Mutations in a minibinder against a Methanolobus ferredoxin subunit

The target was the ferredoxin subunit of nitrite reductase and ring-hydroxylating dioxygenase from Methanolobus.

Target sequence: MTSWTIAASETDVKEGKMKPVELGGTRILLVRVDGEIFAIENRCPHMNCPLQGGILVDHSIKCPCHSWTFDLRTGAYVASDKIKVNVYETQLKDGNISVLV

Starting sequence of the 70-residue minibinder: SIYSLSEKEQEKIEDEFIAYMIINGKYTEKIMKRISKAKKKYSFKKLLKWFEKNLPKIFSEFLKYRKENQ

This is the structural model for those sequences.
């Protein structure tokens, strides 16, 4: 069962910045690129390193530990689309970022 | 031989092998932890040889897969 959960204030995630949150035991990373908020699983499948503090290049995030890089829109590992991190729907309403978890 | 390739190319093969294991459901938490410890011990070299010694069956399968898909 999924439901919309308020994750952060819109002002908590500035352009080109990211914010780790935990929603019901799920570790999620909020990222703003080109005005749009993305929500992805905050765990790299390589060695379970958090993705927070990684490098943002266009619509991709490079893991800070071993540089595995994932598309923010699809969650796909850039070297193989058979490997993905979870991606979550987001909604901006009344100054809040909500995530469908 | 893959062992005589540049360090950068060997690191790419290491990532390919780990991705191969993830895709094929062989990348257990136990294997992840063993590789993590090996990376600390052999941090810049020889991880491919470590795979050959310590994960010989699946590494051999990976190398055959890699050769067939080049």
């Amino acid at each position: 069962m999924t439901s919309w959960t308020i994750a952060a204030s819109e002002t908590d995630v500035k352009e080109g910045k990211m914010k780790p949150v935990e929603l019901g035991g799920t570790r999620i990373l909020l990222v703003r690129v080109d005005g749009e908020i993305f929500a992805i699983e905050n765990r790299c499948p390589h060695m379970n390193c958090p993705l927070q503090g990684g490098i943002l290049v266009d619509h991709s995030i490079k893991c800070p530990c071993h540089s595995w890089t994932f598309d923010l829109r699809t969650g796909a590992y850039v070297a193989s689309d058979k490997i993905k991190v979870n991606v979550y729907e987001t909604q901006l309403k009344d100054g809040n970022i909500s995530v469908l978890v | 031989s893959i062992y005589s390739l540049s360090e950068k190319e060997q690191e790419k093969i290491e990532d390919e092998f780990i991705a191969y294991m993830i895709i094929n459901g062989k990348y257990t938490e136990k294997i992840m932890k063993r590789i993590s410890k090996a990376k600390k011990k052999y941090s810049f070299k020889k991880l491919l040889k470590w795979f050959e010694k310590n994960l010989p069956k699946i590494f051999s399968e990976f190398l055959k897969y890699r050769k067939e898909n080049q």

All structures and binding outcomes described here were computed, and none was measured.

The first round tested I35M, in helix 2 of the binder, and gave a poorer predicted binder than the starting design. Ile35 had rested against the target's Met47, and methionine did the same, so the contacts alone did not explain the loss. The starting design remained the running best.

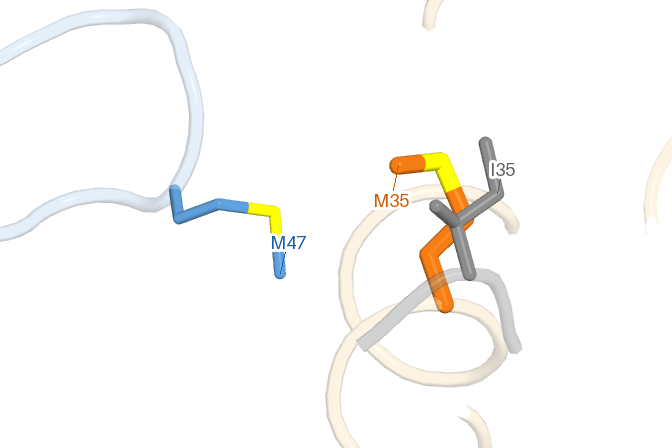
Close-up of I35M beside target Met47, with the old side chain in gray, the new one in orange and the target in blue. Dashes in these pictures mark polar contacts in a single prediction; the discussion ignores those that don't recur across predictions.

With I22W, in helix 1, the modelled interaction became far weaker. Ile22 had been nestled against Pro45, Trp68 and Ile83 of the target, a largely nonpolar group, whereas the tryptophan variant could not be placed reliably. The indole ring was probably too large for the space.

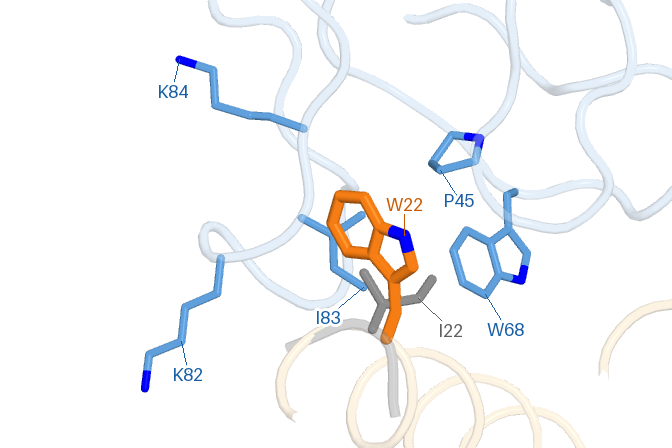
I22W among target residues Pro45, Trp68, Lys82, Ile83 and Lys84.

Round 3 tried I22L at the same position, and the variant was inferior by the score. Its position on the target was uncertain. Leucine matches isoleucine in size and is similarly hydrophobic but branches one carbon further out, which suggested that shape mattered here as well as bulk.

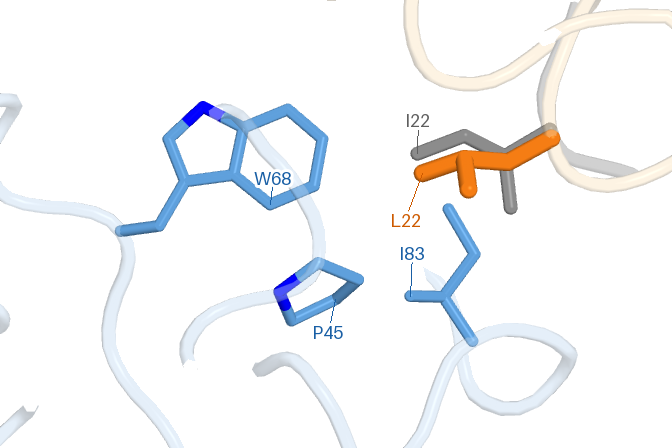
I22L with the target's Pro45, Trp68 and Ile83.

The neighbouring mutation I23E produced a much poorer predicted binder. Ile23, also in helix 1, had lain against the target's Lys82 and Ile83, and with glutamate no dependable binding mode emerged. A nearby lysine might seem to invite an acid, but its long hydrocarbon stem also offers a nonpolar surface, and that may have been what isoleucine used.

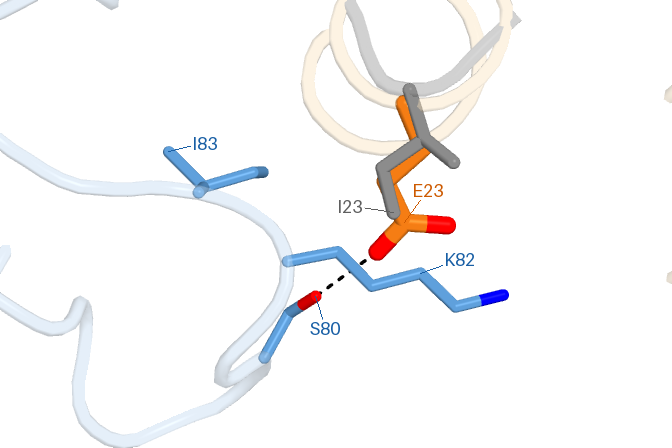
I23E near Ser80, Lys82 and Ile83 of the target.

In round 5, I23K was far inferior to the running best by the score. The contacts with target Lys82 and Ile83 again gave way to an ill-defined complex. Repulsion from Lys82 could have contributed, but the failure of both charges pointed more simply to a loss of hydrophobic packing.

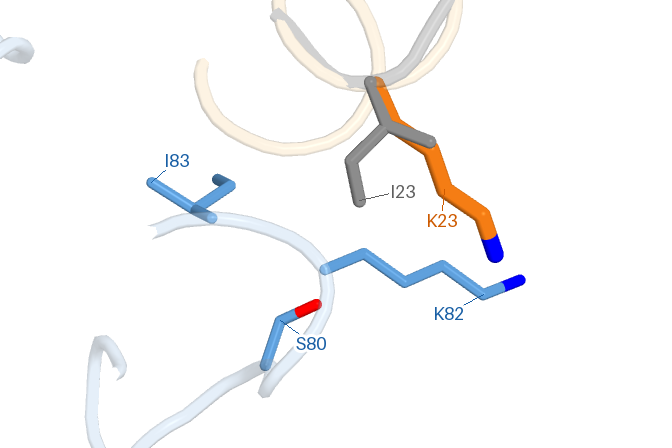
I23K laid onto the earlier design's pose, with target Ser80, Lys82 and Ile83.

Round 6 introduced M32D into helix 2, and the modelled interaction weakened sharply. Met32 had lain along the target's Met47 and Asn48, while the aspartate variant found no convincing placement. Aspartate is short and charged, so it probably could not reach the same surface and would have been costly to shield from water.

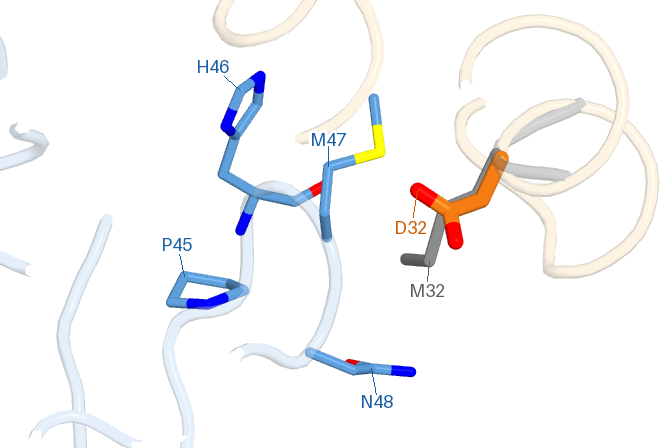
M32D superimposed on the earlier design's pose, beside target Pro45, His46, Met47 and Asn48.

Y27W, in the loop between the binder's first two helices, made a far poorer predicted binder. Tyr27 had both leaned on the target's His46 and hydrogen-bonded to its backbone. With tryptophan, the arrangement of the two chains was in doubt. The larger ring lacks a hydroxyl, and its own donor was presumably in the wrong place to substitute.

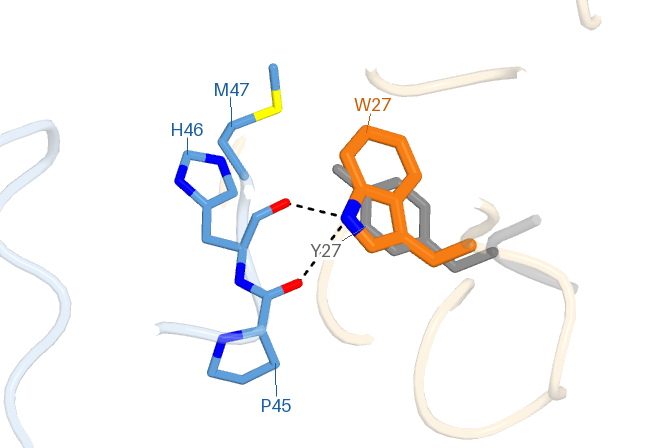
Y27W next to the target's Pro45, His46 and Met47.

The mutation in round 8, D15E, proved inferior by the score. From helix 1, Asp15 had made a hydrogen bond to the target's Trp68, a strand residue, and sat closely against it. Glu15 only grazed target His66, Trp68 and Tyr77. Since the charge was unchanged, the extra methylene had probably carried the carboxylate out of hydrogen-bonding position.

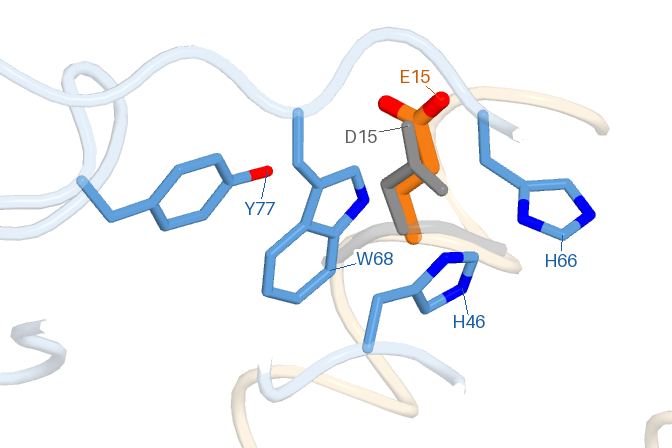
D15E with target residues His46, His66, Trp68 and Tyr77.

The modelled interaction grew much weaker with Y27F in round 9. Phenylalanine kept the ring that had touched the target's His46, yet the variant had no trustworthy position on the target. Because only the hydroxyl had been removed, the result suggested that the hydrogen bond to the His46 backbone was an important anchor.

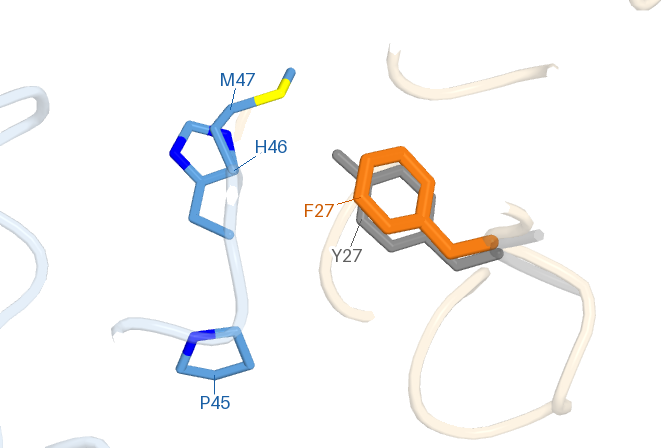
Y27F alongside Pro45, His46 and Met47 of the target.

Round 10 tested I23V, which was a poorer predicted binder than the running best. Valine still met the target's Lys82 and Ile83, and the loss was smaller than with either charged residue. This fitted a site that preferred a branched hydrophobic side chain, with valine, one carbon smaller, filling it less completely.

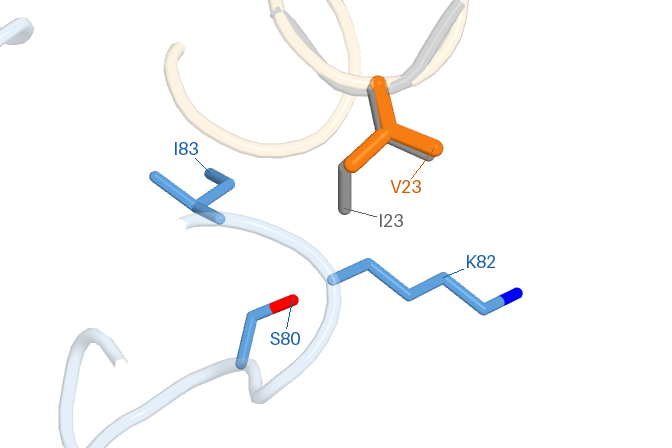
I23V beside target Ser80, Lys82 and Ile83.

By the score, I23P in round 11 was greatly inferior. No reliable complex remained in which to trace the contacts with target Lys82 and Ile83. Proline lacks the amide hydrogen used in helical hydrogen bonding, so it may have distorted helix 1 as well as removing the isoleucine surface.

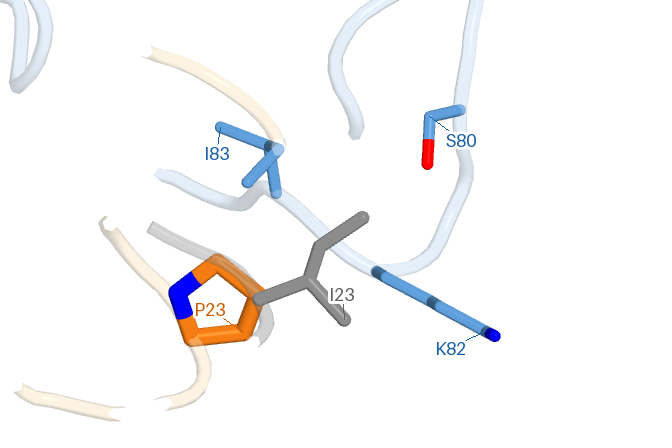
I23P with the target's Ser80, Lys82 and Ile83.

M32G followed in round 12 and left the modelled interaction far weaker. Glycine had no side chain to offer the target's Met47 and Asn48, and the binder's placement became uncertain. Its flexibility may also have loosened helix 2. The starting design was still the running best.

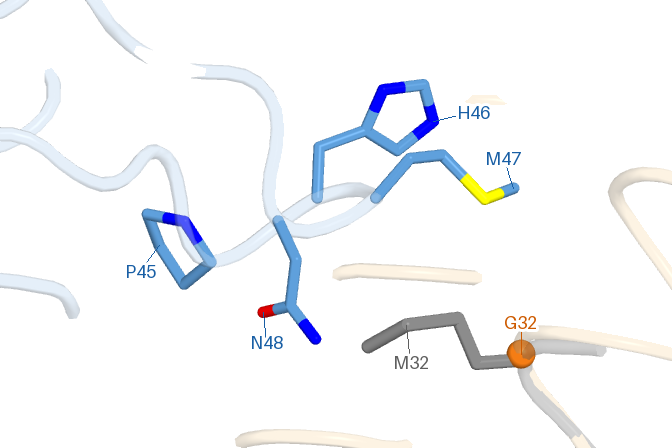
M32G overlaid on the earlier design's pose, with target Pro45, His46, Met47 and Asn48.

Round 13 tested M32K, which gave a better predicted binder. Lys32 preserved the packing against target Met47 and Asn48 and added hydrogen bonds to Asn48 and the backbone of Pro45. Elsewhere, the binder's Glu29 gained a hydrogen bond to target Asn48, and its Lys39 gained one to target His66. Unlike aspartate or glycine, lysine has a long aliphatic stem that could stand in for methionine while presenting a donor at its tip. These gains apparently outweighed the nearby like charge of the target's Arg43. M32K was carried forward in the running best.

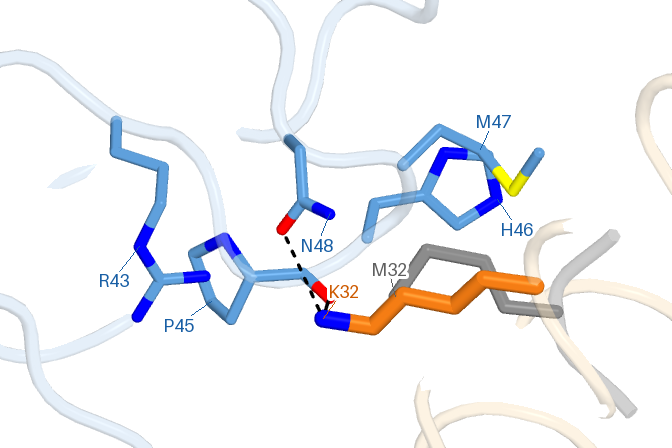
M32K among target residues Arg43, Pro45, His46, Met47 and Asn48.

On this background, E14Y in helix 1 was inferior by the score. Glu14 had made no lasting contact with the target, whereas Tyr14 hydrogen-bonded to target His46 and lay against His46 and His66. The binder's Asp15 also gained a hydrogen bond to His66, and its Ser36 and Phe44 came against target Met47 and His66, respectively. However, Asp15 lost its packing against target Trp68. That loss may have outweighed the additions, although the contacts did not settle the matter. The mutation was not kept.

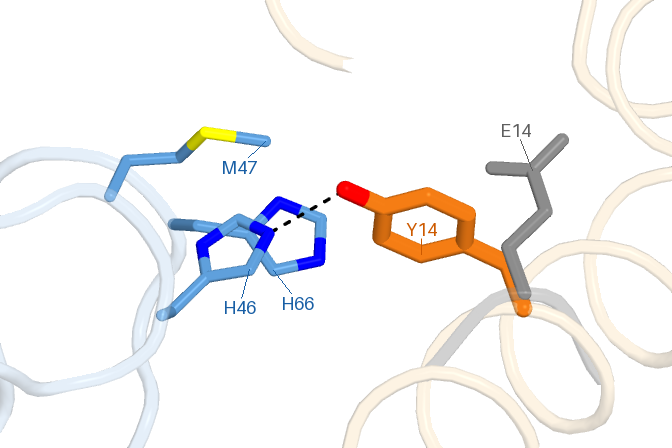
E14Y near the target's His46, Met47 and His66.

In round 15, I18R made the modelled interaction much weaker than that of the M32K design. Ile18, in helix 1, had been in contact with the target's His46 and Trp68, and the arginine variant lacked a well-defined binding mode. Arginine can stack on aromatic rings, but here its length and charge probably suited the space poorly.

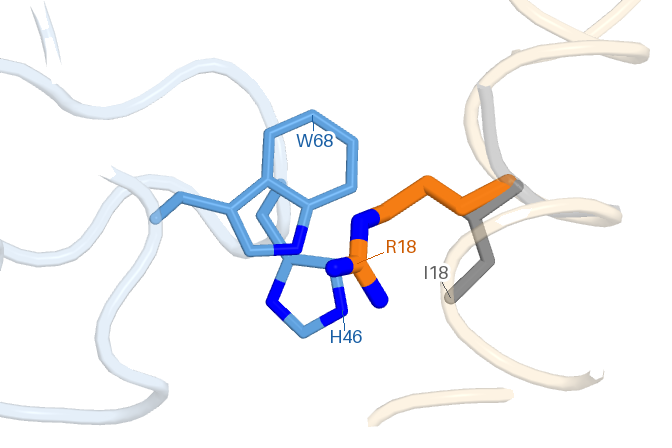
I18R placed on the earlier design's pose, with target His46 and Trp68.

I22F, tested next, yielded a far poorer predicted binder. The fit of Ile22 against target Pro45, Trp68 and Ile83 was replaced by a doubtful placement. Both aromatic substitutions at this position had now cost more than leucine, consistent with a snug site that penalized altered branching and tolerated extra bulk even less.

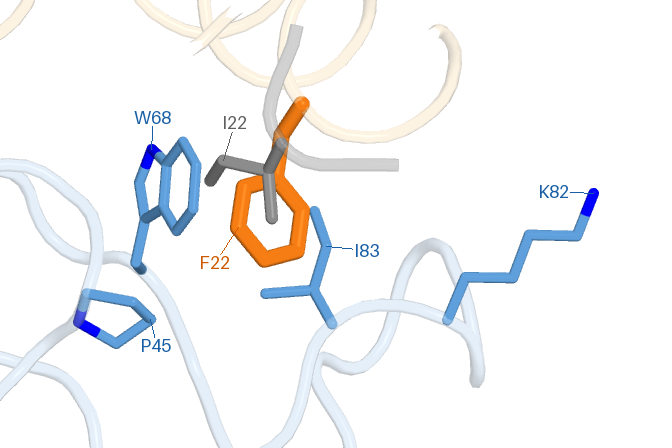
I22F with Pro45, Trp68, Lys82 and Ile83 of the target.

Round 17 introduced K39Y into helix 2, and the modelled interaction became stronger. Lys39 had offered only a hydrogen bond to the target's His66. Tyr39 instead hydrogen-bonded to target His46 and settled against His46, Met47 and His66. The binder's Lys32 lost its bond to the backbone of target Pro45, but the broader contact of the ring seemed to more than compensate. Tyrosine can suit histidines because it supplies both a flat face and a polar hydroxyl. The running best became M32K/K39Y.

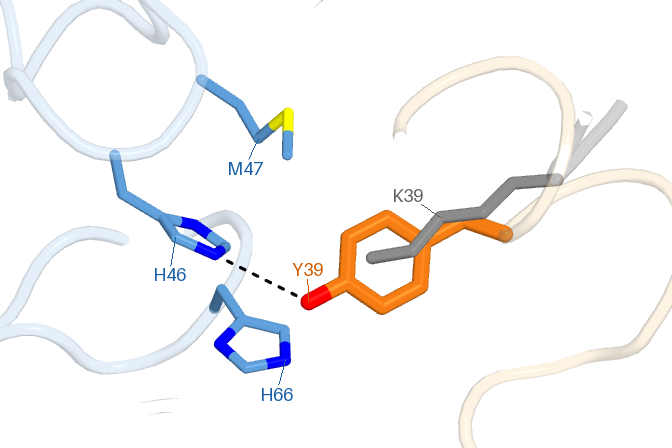
K39Y beside target His46, Met47 and His66.

Round 18 applied E14Y to the M32K/K39Y design, and the result was superior by the score. As in round 14, tyrosine replaced a glutamate that had no stable partner, hydrogen-bonded to target His46 and lay against His46 and His66. The binder's Glu11 gained contact with target His66, and its Lys32 and Ser36 gained packing against target Met47. This time Asp15 of the binder stayed against target Trp68, which may explain the reversal. The two backgrounds differed only at position 39, so the benefit of Tyr14 depended on K39Y. E14Y joined the running best.

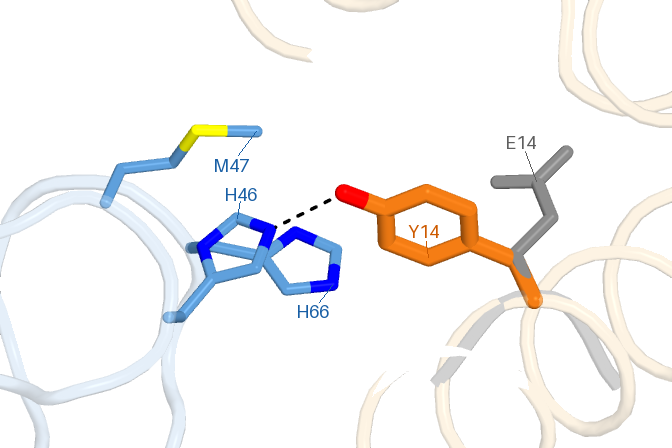
E14Y with His46, Met47 and His66 of the target.

Y27N, in round 19, gave a poorer predicted binder than this running best. Asn27 retained the hydrogen bond to the backbone of target His46 but lost the packing that the ring had supplied. The penalty was milder than those of phenylalanine and tryptophan, suggesting that the bond mattered more than the ring, although those variants had been tested on a different background. Tyr27 was retained.

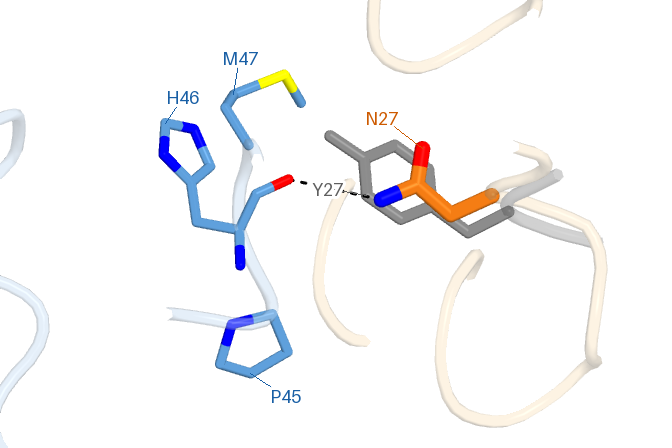
Y27N near target residues Pro45, His46 and Met47.

The best design overall was E14Y/M32K/K39Y. It was a far better predicted binder than the starting design, and its interface was modelled with confidence.

Final sequence: SIYSLSEKEQEKIYDEFIAYMIINGKYTEKIKKRISKAYKKYSFKKLLKWFEKNLPKIFSEFLKYRKENQ

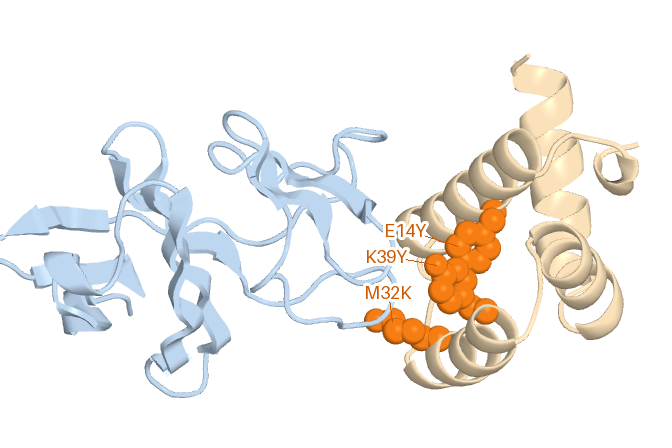
The whole final complex, with the target in pale blue, the binder in pale orange and the side chains changed by E14Y/M32K/K39Y as orange spheres.

Taken together, the predictions favored a binder whose first helix presented compact hydrophobic side chains: Ile18 against target His46 and Trp68, Ile22 against Trp68 and Ile83, and Ile23 against Lys82 and Ile83. They preferred the short Asp15 for hydrogen bonding to target Trp68, and Ile35 for contact with target Met47. In the binder's loop they favored Tyr27, which supplied both a ring and a hydrogen bond to the backbone of target His46. Binder position 32 was best served by lysine, long enough to lie along target Met47 and Asn48 and able to bond to the latter. Around the target's His46 and His66, the preference was for paired tyrosines at binder positions 14 and 39. In the final complex Tyr14 bonded to His46 and Tyr39 to His66, and Tyr14 helped only once Tyr39 was present.

The predictions argued against aromatic bulk at binder position 22, arginine at 18, charge or proline at 23, aspartate or glycine at 32, and rings without a hydroxyl at 27. Even the conservative mutations D15E, I22L, I23V and I35M weakened the modelled interaction, so this target appeared to select side chains by length and branching as well as by chemical class.